Notebook on a nanobody against a zinc-ribbon protein

The target was a zinc-ribbon domain-containing protein, and the sequence used may be only one domain of it. Zinc ribbons are small folds that typically hold a zinc ion with cysteines. The binder was a nanobody. No binding was measured for these notes: structures and outcomes alike were computed. Both chains are numbered sequentially.

Target sequence: MNEIKDKILKALYLLENEKEKFSDEKFLKYCETVKTNIIKAFKERNLTKDEAKPLLNRVNKLLDLSEKKTITYEEDTKICPNCSTKNRANANFCRKCGHSLK

The site joined two surfaces. One was helical, with target residues such as Lys35, Ile39, Phe42, Lys49, Lys53, Leu56, Asn60, Leu63, Asp64 and Glu67. The other was a loop region that included Phe93, Arg95, Lys96, Cys97 and Gly98. The site therefore offered greasy patches, many lysines and a few acids.

Starting binder sequence: QVQLQESGGGLVQAGGSLRLSCAASGSTSSIDRMGWYRQAPGKEREFVAGINIFDDTKYADSVKGRFTISRDNDTVYLQMNSLKPEDTAVYYCAASLRYYGYGAGYIDYWGQGTQVTVSS

Structure prediction before any mutation:
């Protein structure tokens, strides 16, 4: 029985199914903590690759949704002229292709 | 905050080999992927190779079969064999804390770059 995996699974279930019980800030912080714990568990060999990949995909999806919500509210973003990816207004390089945005 | 330091660049004759290193330091615990981009004078920065924490790799078509990316903890290597003058560029290390959707990586941190020059 992998006690670390069980704690991660319980945390992911809560974040996926009961997110209304969290403020946006607390939700993001817990997702980041779960992600750090998945990566640490894999590096310390407490999770196999086959166990860690689906867990990482699940928490990254939650983080994507949280960050997409934040980006949607920003009005002063900039568009990469090379690949059309939306970037934060203060970015020096495109987050997708590395094109200079200075 | 993550710092990326490249090393191993230099001058080499065509057909030769170089090995680039990129050491990540600082708050590295959430890095999903690291990789290499390059930029030749007057050209756009382009993807070269990437590796994630599970050691899955991806390569640009122009370097497949010649370049090999590998990882040891928070240090990433790029073995460059059969180098061509077209490979002349500044090579940048890149790190991503997470991705936004299928197959697309976003870069959160860039290194300062290391020059690779391949002479005829």
């Amino acid at each position: 029985m992998n006690e670390i995996k069980d704690k991660i699974l319980k945390a992911l279930y809560l974040l996926e199914n009961e997110k209304e019980k969290f403020s946006d800030e607390k939700f993001l912080k817990y997702c980041e903590t779960v992600k750090t714990n998945i990566i640490k568990a894999f590096k310390e060999r407490n999770l196999t690759k086959d166990e860690a990949k689906p867990l990482l995909n699940r928490v990254n999806k939650l983080l994507d949704l949280s960050e997409k919500k934040t980006i949607t509210y920003e009005e002063d973003t900039k568009i990469c002229p090379n690949c059309s990816t939306k970037n934060r207004a203060n970015a020096n390089f495109c987050r997708k292709c590395g094109h200079s945005l200075k | 905050q993550v710092q990326l330091q490249e090393s191993g660049g230099g001058l080499v004759q065509a057909g030769g080999s170089l090995r680039l290193s990129c050491a990540a330091s600082g708050s590295t615990s959430s890095i999903d992927r690291m990789g290499w981009y390059r930029q030749a004078p007057g050209k756009e920065r382009e993807f070269v190779a990437g590796i994630n924490i599970f050691d899955d790799t991806k390569y640009a078509d122009s370097v497949k079969g010649r370049f090999t990316i590998s990882r040891d903890n928070d240090t990433v290597y790029l073995q460059m064999n059969s180098l061509k003058p077209e490979d002349t560029a500044v090579y940048y290390c890149a790190a991503s804390l997470r991705y936004y959707g299928y197959g697309a990586g976003y870069i959160d941190y860039w290194g300062q770059g290391t020059q690779v020059t391949v002479s005829s």

In the starting model, binder Asp32 in CDR1 paired with target Lys35. In CDR2, Ile53 and Phe54 covered the greasy helical patch, while Asp56 faced Lys49 and Lys53. In CDR3, Arg98 reached Glu67, Tyr100 lay against Asp64 and Tyr106 against Arg95. Framework residues Arg45 and Trp110 rested on Phe93.

The first round tried T28I in CDR1. With the starting design as the baseline, T28I was predicted to keep affinity for the target about level, so it was not carried forward. Neither Thr28 nor Ile28 held a steady contact with the target, which probably explains why the swap mattered so little.

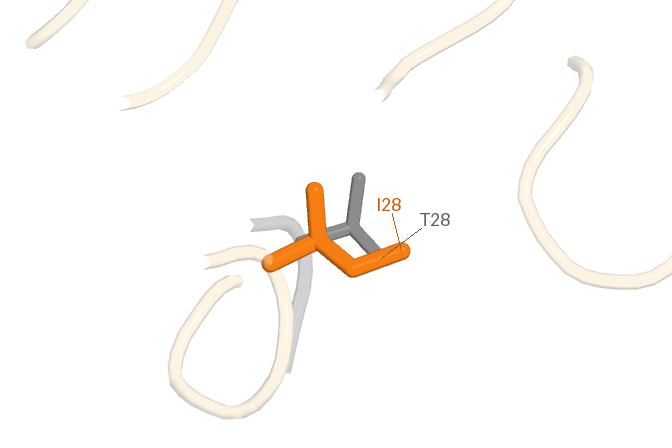
Close-up of T28I, old side chain gray and new one orange; target residues are blue in these views, but none is close enough to be drawn here. Here and below, any dashes link polar atoms that lie close in one sampled model; the description keeps to bonds found in a majority of the models.

The second round combined F54L in CDR2 with R98L and Y106F in CDR3. Entry — F54L, R98L and Y106F, binder against the target: a large predicted regression from the best design so far, which stayed unchanged. Phe54 had covered Phe42, Lys49, Ala52, Lys53 and Leu56; Arg98 had paired with Glu67; Tyr106 had lain on Arg95. The edited complex gave no pose reliable enough to read new contacts from. Losing the positive charge opposite Glu67 may have hurt, but the three effects cannot be separated.

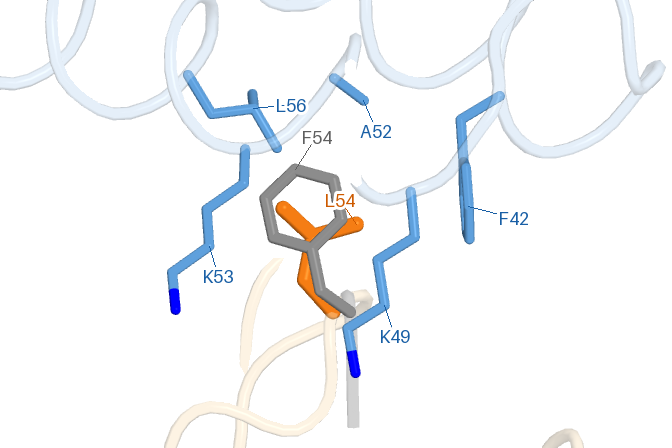
Close-up of F54L, with target residues Phe42, Lys49, Ala52, Lys53 and Leu56.

The third round tried G101P in CDR3. The model suggested that G101P left affinity for the target roughly where it was, and the edit was dropped. Gly101 had no steady contact, and Pro101 only came near target Asn57. Neighboring Tyr102 gained packing against Lys61, with no clear predicted benefit.

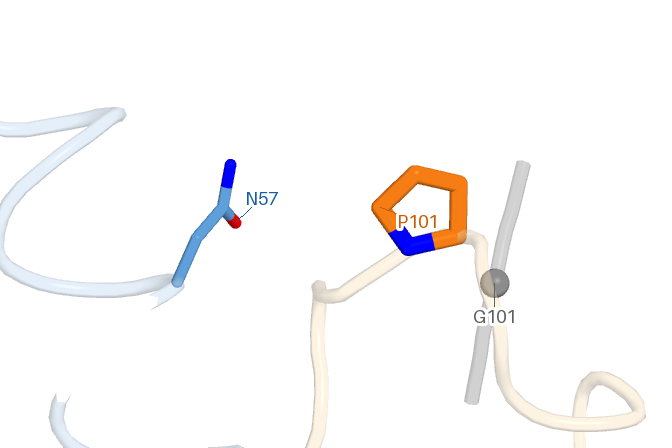
Close-up of G101P, the old binder laid onto the new pose, with target residue Asn57.

The fourth round combined D32Y in CDR1 with G105D and Y106D in CDR3. Against the target, the D32Y, G105D and Y106D form was predicted to perform worse than the best design so far, which was kept. Asp32 had paired with Lys35, touched Leu56 and hydrogen-bonded to Asn60. Gly105 had sat near Arg95 and Lys96, and Tyr106 had packed on Arg95. No dependable pose came back. New acids near two basic target residues might have looked favorable, so the contacts do not explain this result.

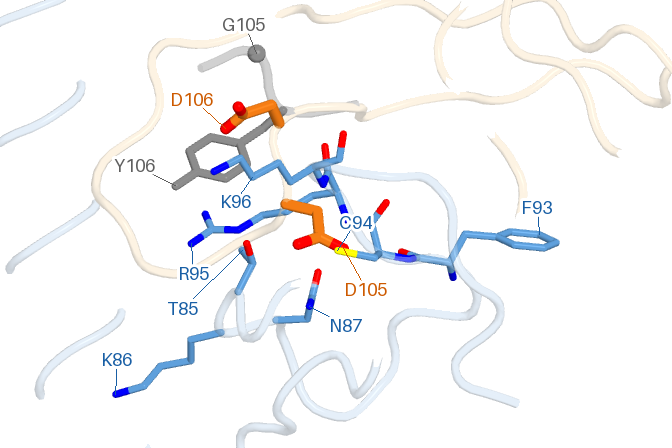
Close-up of Y106D and G105D, the variant laid onto the earlier design's pose, with target residues including Phe93, Arg95 and Lys96.

The fifth round combined S29Y and D32T in CDR1 with Y106P in CDR3. Should the binder carry S29Y, D32T and Y106P, its affinity for the target was expected to hold about steady; none was carried forward. The pose shifted. Tyr29 packed on Lys40 and Lys43, where Ser29 had only been near Thr36 and Ile39. Thr32 gave up the salt bridge to Lys35 but rested on Ile39, and Pro106 kept only a slight contact with Arg95. The new CDR1 packing may have offset the losses.

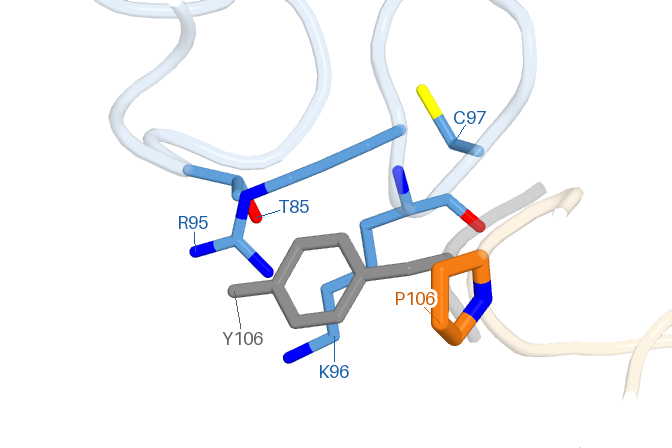
Close-up of Y106P, with target residues Thr85, Arg95, Lys96 and Cys97.

The sixth round combined I53D and D56V in CDR2 with I107Y in CDR3. Status of I53D, D56V and I107Y: predicted affinity greatly diminished versus the best design so far, which stayed in place. Ile53 had packed on Ile39 and Leu56, Asp56 had paired with Lys49 and Lys53, and Ile107 had only approached Arg95. The new complex could not be placed with confidence. A charged residue facing a greasy patch, and a greasy one facing two lysines, are both plausible causes, though neither was tested alone.

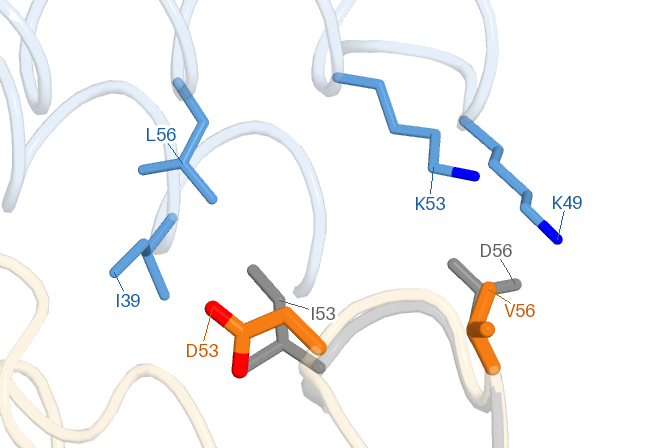
Close-up of I53D and D56V, the variant laid onto the earlier design's pose, with target residues Ile39, Lys49, Lys53 and Leu56.

The seventh round combined S29G in CDR1 with L97R and Y100S in CDR3. With the best design so far as the baseline, S29G, L97R and Y100S were predicted to raise affinity for the target, and all three were carried forward. Position 29 stayed at the edge of the site. Arg97 kept the backbone hydrogen bond to Lys35 and added a salt bridge to Glu32, while Ser100 gave up most of Tyr100's contact with Asp64. The pose also shifted, and Arg45 and Trp110 gained hydrogen bonds to the backbone of Gly98 and Cys94. The new charge pair may have helped, but the edits came as a set.

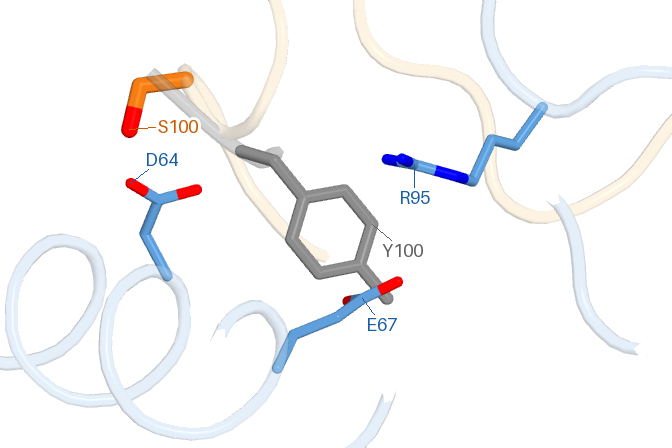
Close-up of Y100S, with target residues Asp64, Glu67 and Arg95.

The eighth round tried D32L in CDR1. Entry — D32L, binder against the target: a predicted improvement on the best design so far, so Leu32 was carried forward. Asp32 had held its salt bridge to Lys35 and a hydrogen bond to Asn60. Leu32 lost both but packed on Lys35, Ile39 and Leu56. A greasy side chain probably suits Ile39 and Leu56 better than an acid does. The pose moved too, leaving Arg97 close to the like-charged Lys35.

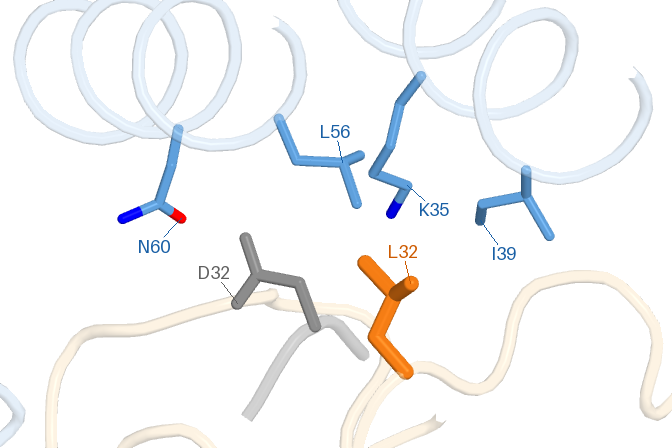
Close-up of D32L, with target residues Lys35, Ile39, Leu56 and Asn60.

The ninth round combined Y99D, Y102K and Y106S, all in CDR3. The model suggested that Y99D, Y102K and Y106S left affinity for the target lower than before, and the set was dropped. Tyr99 had packed on Leu56 and Asn57, and Tyr106 had packed on Arg95 and hydrogen-bonded to its backbone. Their replacements held no steady contact; position 102 had none before or after. Losing two aromatic contacts may account for the drop, though the pose also shifted and Arg98 came off Leu63.

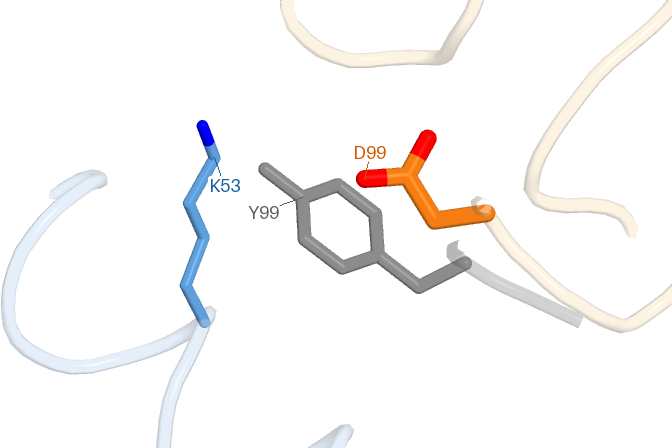
Close-up of Y99D, the old binder laid onto the new pose, with target residue Lys53.

The tenth round combined D56K in CDR2 with R98S and Y99G in CDR3. Against the target, the D56K, R98S and Y99G form was predicted to perform far worse than the best design so far, which was retained. Asp56 had paired with Lys53. Arg98 had bridged Asp64 and Glu67, hydrogen-bonded to Asn60 and packed on Leu63. Tyr99 had covered Leu56 and Asn57. The model settled on no trustworthy arrangement. Reversed charge beside Lys53 and lost charge beside the acids could both have contributed.

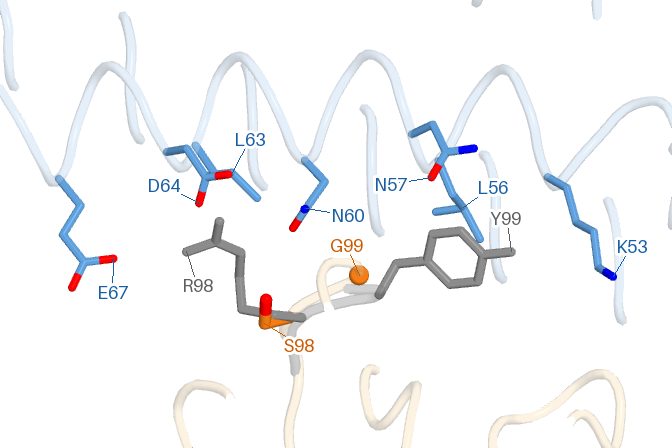
Close-up of R98S and Y99G, the variant laid onto the earlier design's pose, with target residues including Leu56, Asn60, Asp64 and Glu67.

The eleventh round tried A104E in CDR3. Should the binder carry A104E, its affinity for the target was predicted to fall, so Ala104 stayed. Ala104 had packed on Phe93, whereas Glu104 only came near Lys96. A charged side chain is probably a poor replacement for a small nonpolar one beside an aromatic ring.

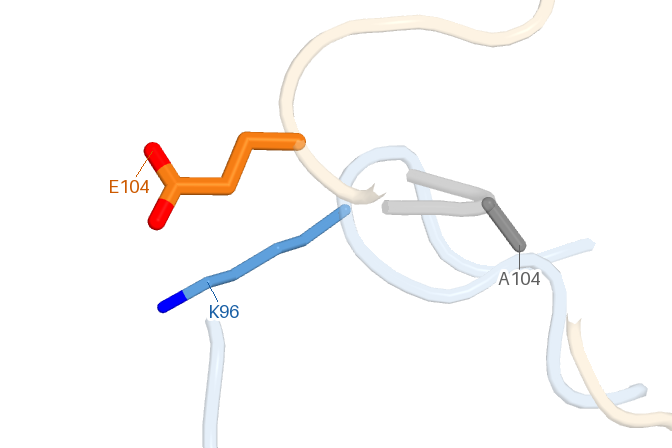
Close-up of A104E, the old binder laid onto the new pose, with target residue Lys96.

The twelfth round combined G29A in CDR1 with Y102A and G105H in CDR3. Status of G29A, Y102A and G105H: predicted affinity improved over the best design so far, and all three were carried forward. Position 29 stayed peripheral, near Ile39 and Lys43, and position 102 still had no steady contact. His105 hydrogen-bonded to Glu67, packed on Arg95 and shared a backbone-to-backbone hydrogen bond with it, where Gly105 had made only glancing contacts. Tyr106 moved off Arg95 and hydrogen-bonded to Asp64. The polar, aromatic His105 is the likeliest contributor, though it was not tested alone.

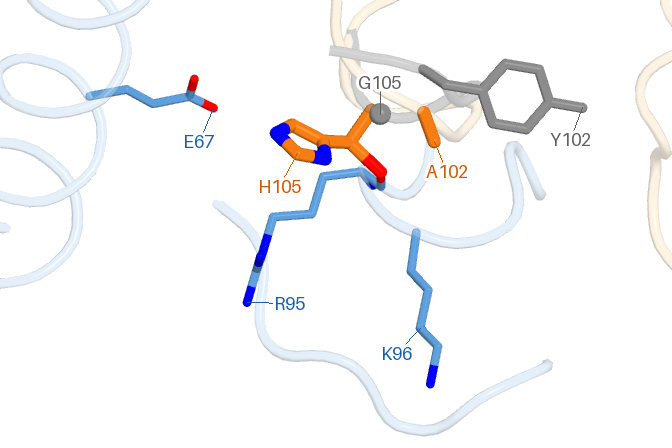
Close-up of G105H and Y102A, the old binder laid onto the new pose, with target residues Glu67, Arg95 and Lys96.

The thirteenth round tried R98V in CDR3. With the best design so far as the baseline, R98V was predicted to lower affinity for the target by a large margin, and Arg98 stayed. Val98 packed on Leu65 but lost the salt bridges to Asp64 and Glu67 and the hydrogen bonds to Asn60. The pose shifted, and Ser100 lost its own hydrogen bonds to Asn60. Asp56 gained a salt bridge to Lys49, which evidently did not compensate in the model. A nonpolar side chain cannot replace arginine's charge beside two acids.

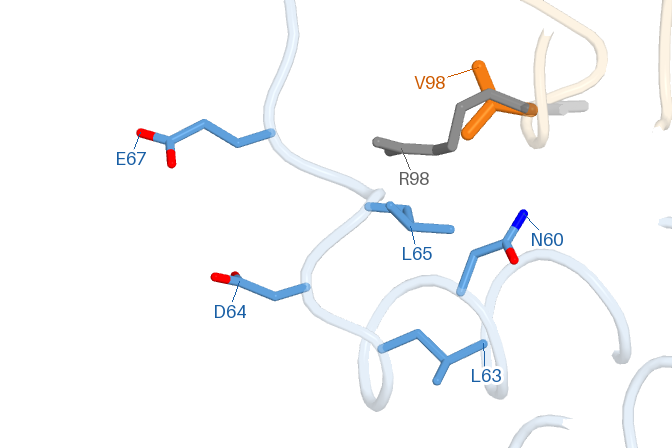
Close-up of R98V, with target residues Asn60, Leu63, Asp64, Leu65 and Glu67.

The fourteenth round combined A29Y in CDR1, F54K in CDR2 and R97G in CDR3. Entry — A29Y, F54K and R97G, binder against the target: a large predicted regression from the best design so far, which was kept. Phe54 had spanned Phe42, Lys49, Ala52, Lys53 and Leu56, and Arg97 had paired with Glu32. No pose was firm enough to interpret. Placing Lys54 near two target lysines may have been costly, but the edits were not separated.

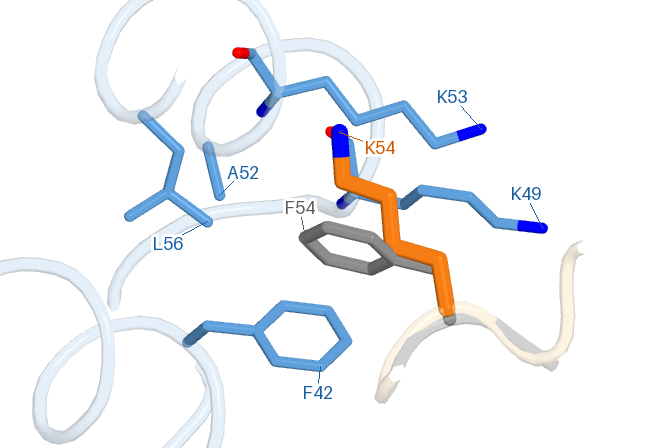
Close-up of F54K, the variant laid onto the earlier design's pose, with target residues Phe42, Lys49, Ala52, Lys53 and Leu56.

The fifteenth round combined R98Y, S100Y and H105G in CDR3. The model suggested that R98Y, S100Y and H105G left affinity for the target far lower than before, and none was carried forward. Tyr98 still packed on Asn60 and Leu63 but lost the salt bridges. Tyr100 lost Ser100's hydrogen bonds to Asn60, and Gly105 lost every steady contact His105 had made. Missing charge opposite Asp64 and Glu67 is a likely part of the cause, within a set that changed much at once.

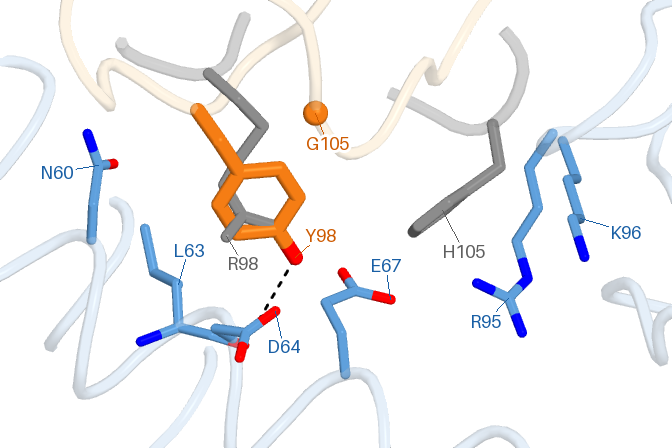
Close-up of R98Y and H105G, with target residues Asn60, Leu63, Asp64, Glu67, Arg95 and Lys96.

The sixteenth round tried R98T in CDR3. Against the target, the R98T form was predicted to perform far worse than the best design so far, which again stayed. Thr98 only came near Lys35 and Asn60. The salt bridges were gone, as were Ser100's hydrogen bonds to Asn60, while Asp56 gained a salt bridge to Lys49. Threonine is polar but uncharged and shorter than arginine, which probably left the acids unanswered.

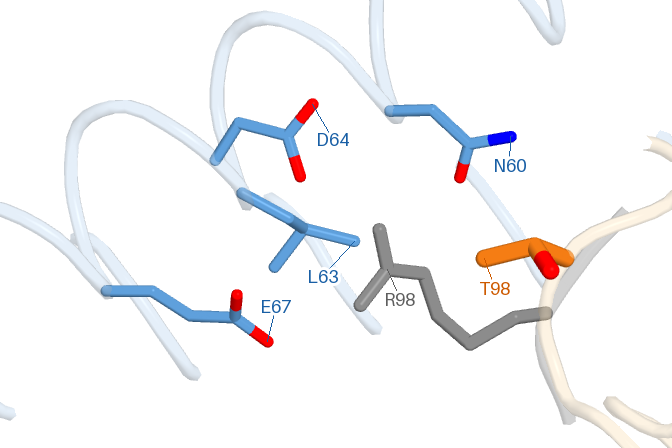
Close-up of R98T, with target residues Asn60, Leu63, Asp64 and Glu67.

The best design overall was the one from the twelfth round. It differed from the start by S29A, D32L, L97R, Y100S, Y102A and G105H, and it was predicted to bind far better than the start, with a confident modelled interface.

Final binder sequence: QVQLQESGGGLVQAGGSLRLSCAASGSTASILRMGWYRQAPGKEREFVAGINIFDDTKYADSVKGRFTISRDNDTVYLQMNSLKPEDTAVYYCAASRRYSGAGAHYIDYWGQGTQVTVSS

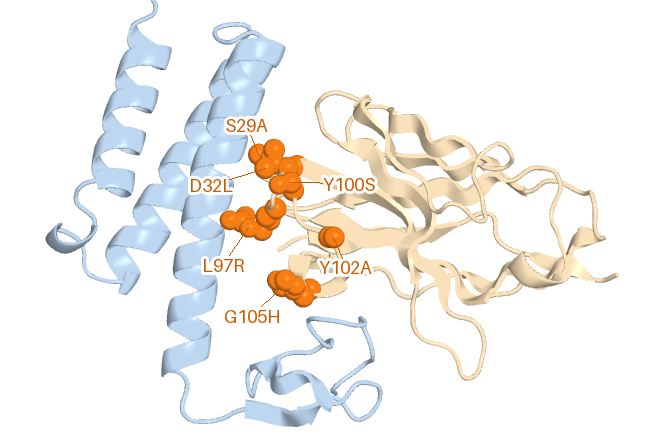
The whole final complex, target pale blue and binder pale orange, with the side chains that differ from the start shown as orange spheres.

Taken together, the predictions favored a binder that matches greasy to greasy and charge to opposite charge. The firmest lesson was arginine at binder position 98, facing target Asp64, Glu67, Asn60 and Leu63: valine and threonine were each far worse alone, and leucine, serine and tyrosine appeared only in sets that were far worse. Leucine at position 32 was favored over aspartate on its own, resting on Ile39 and Leu56.

Other lessons are less certain because edits came together. Phe54 and Ile53 appear to want to stay nonpolar over the helical patch, and Asp56 to stay acidic near Lys49 and Lys53. Arg97 beside Glu32 and His105 beside Glu67 and Arg95 came in with favored sets. Tyr99 is probably best left aromatic, and position 104 small and nonpolar against Phe93. Position 106 remained unsettled: proline sat in a set that held level, while phenylalanine, aspartate and serine sat in losing ones. Positions 28 and 101 had little influence in the edits tried. What the predictions most disfavored was removing the charge at 98; acids against the greasy patch and lysines beside the target's own lysines also look worth avoiding.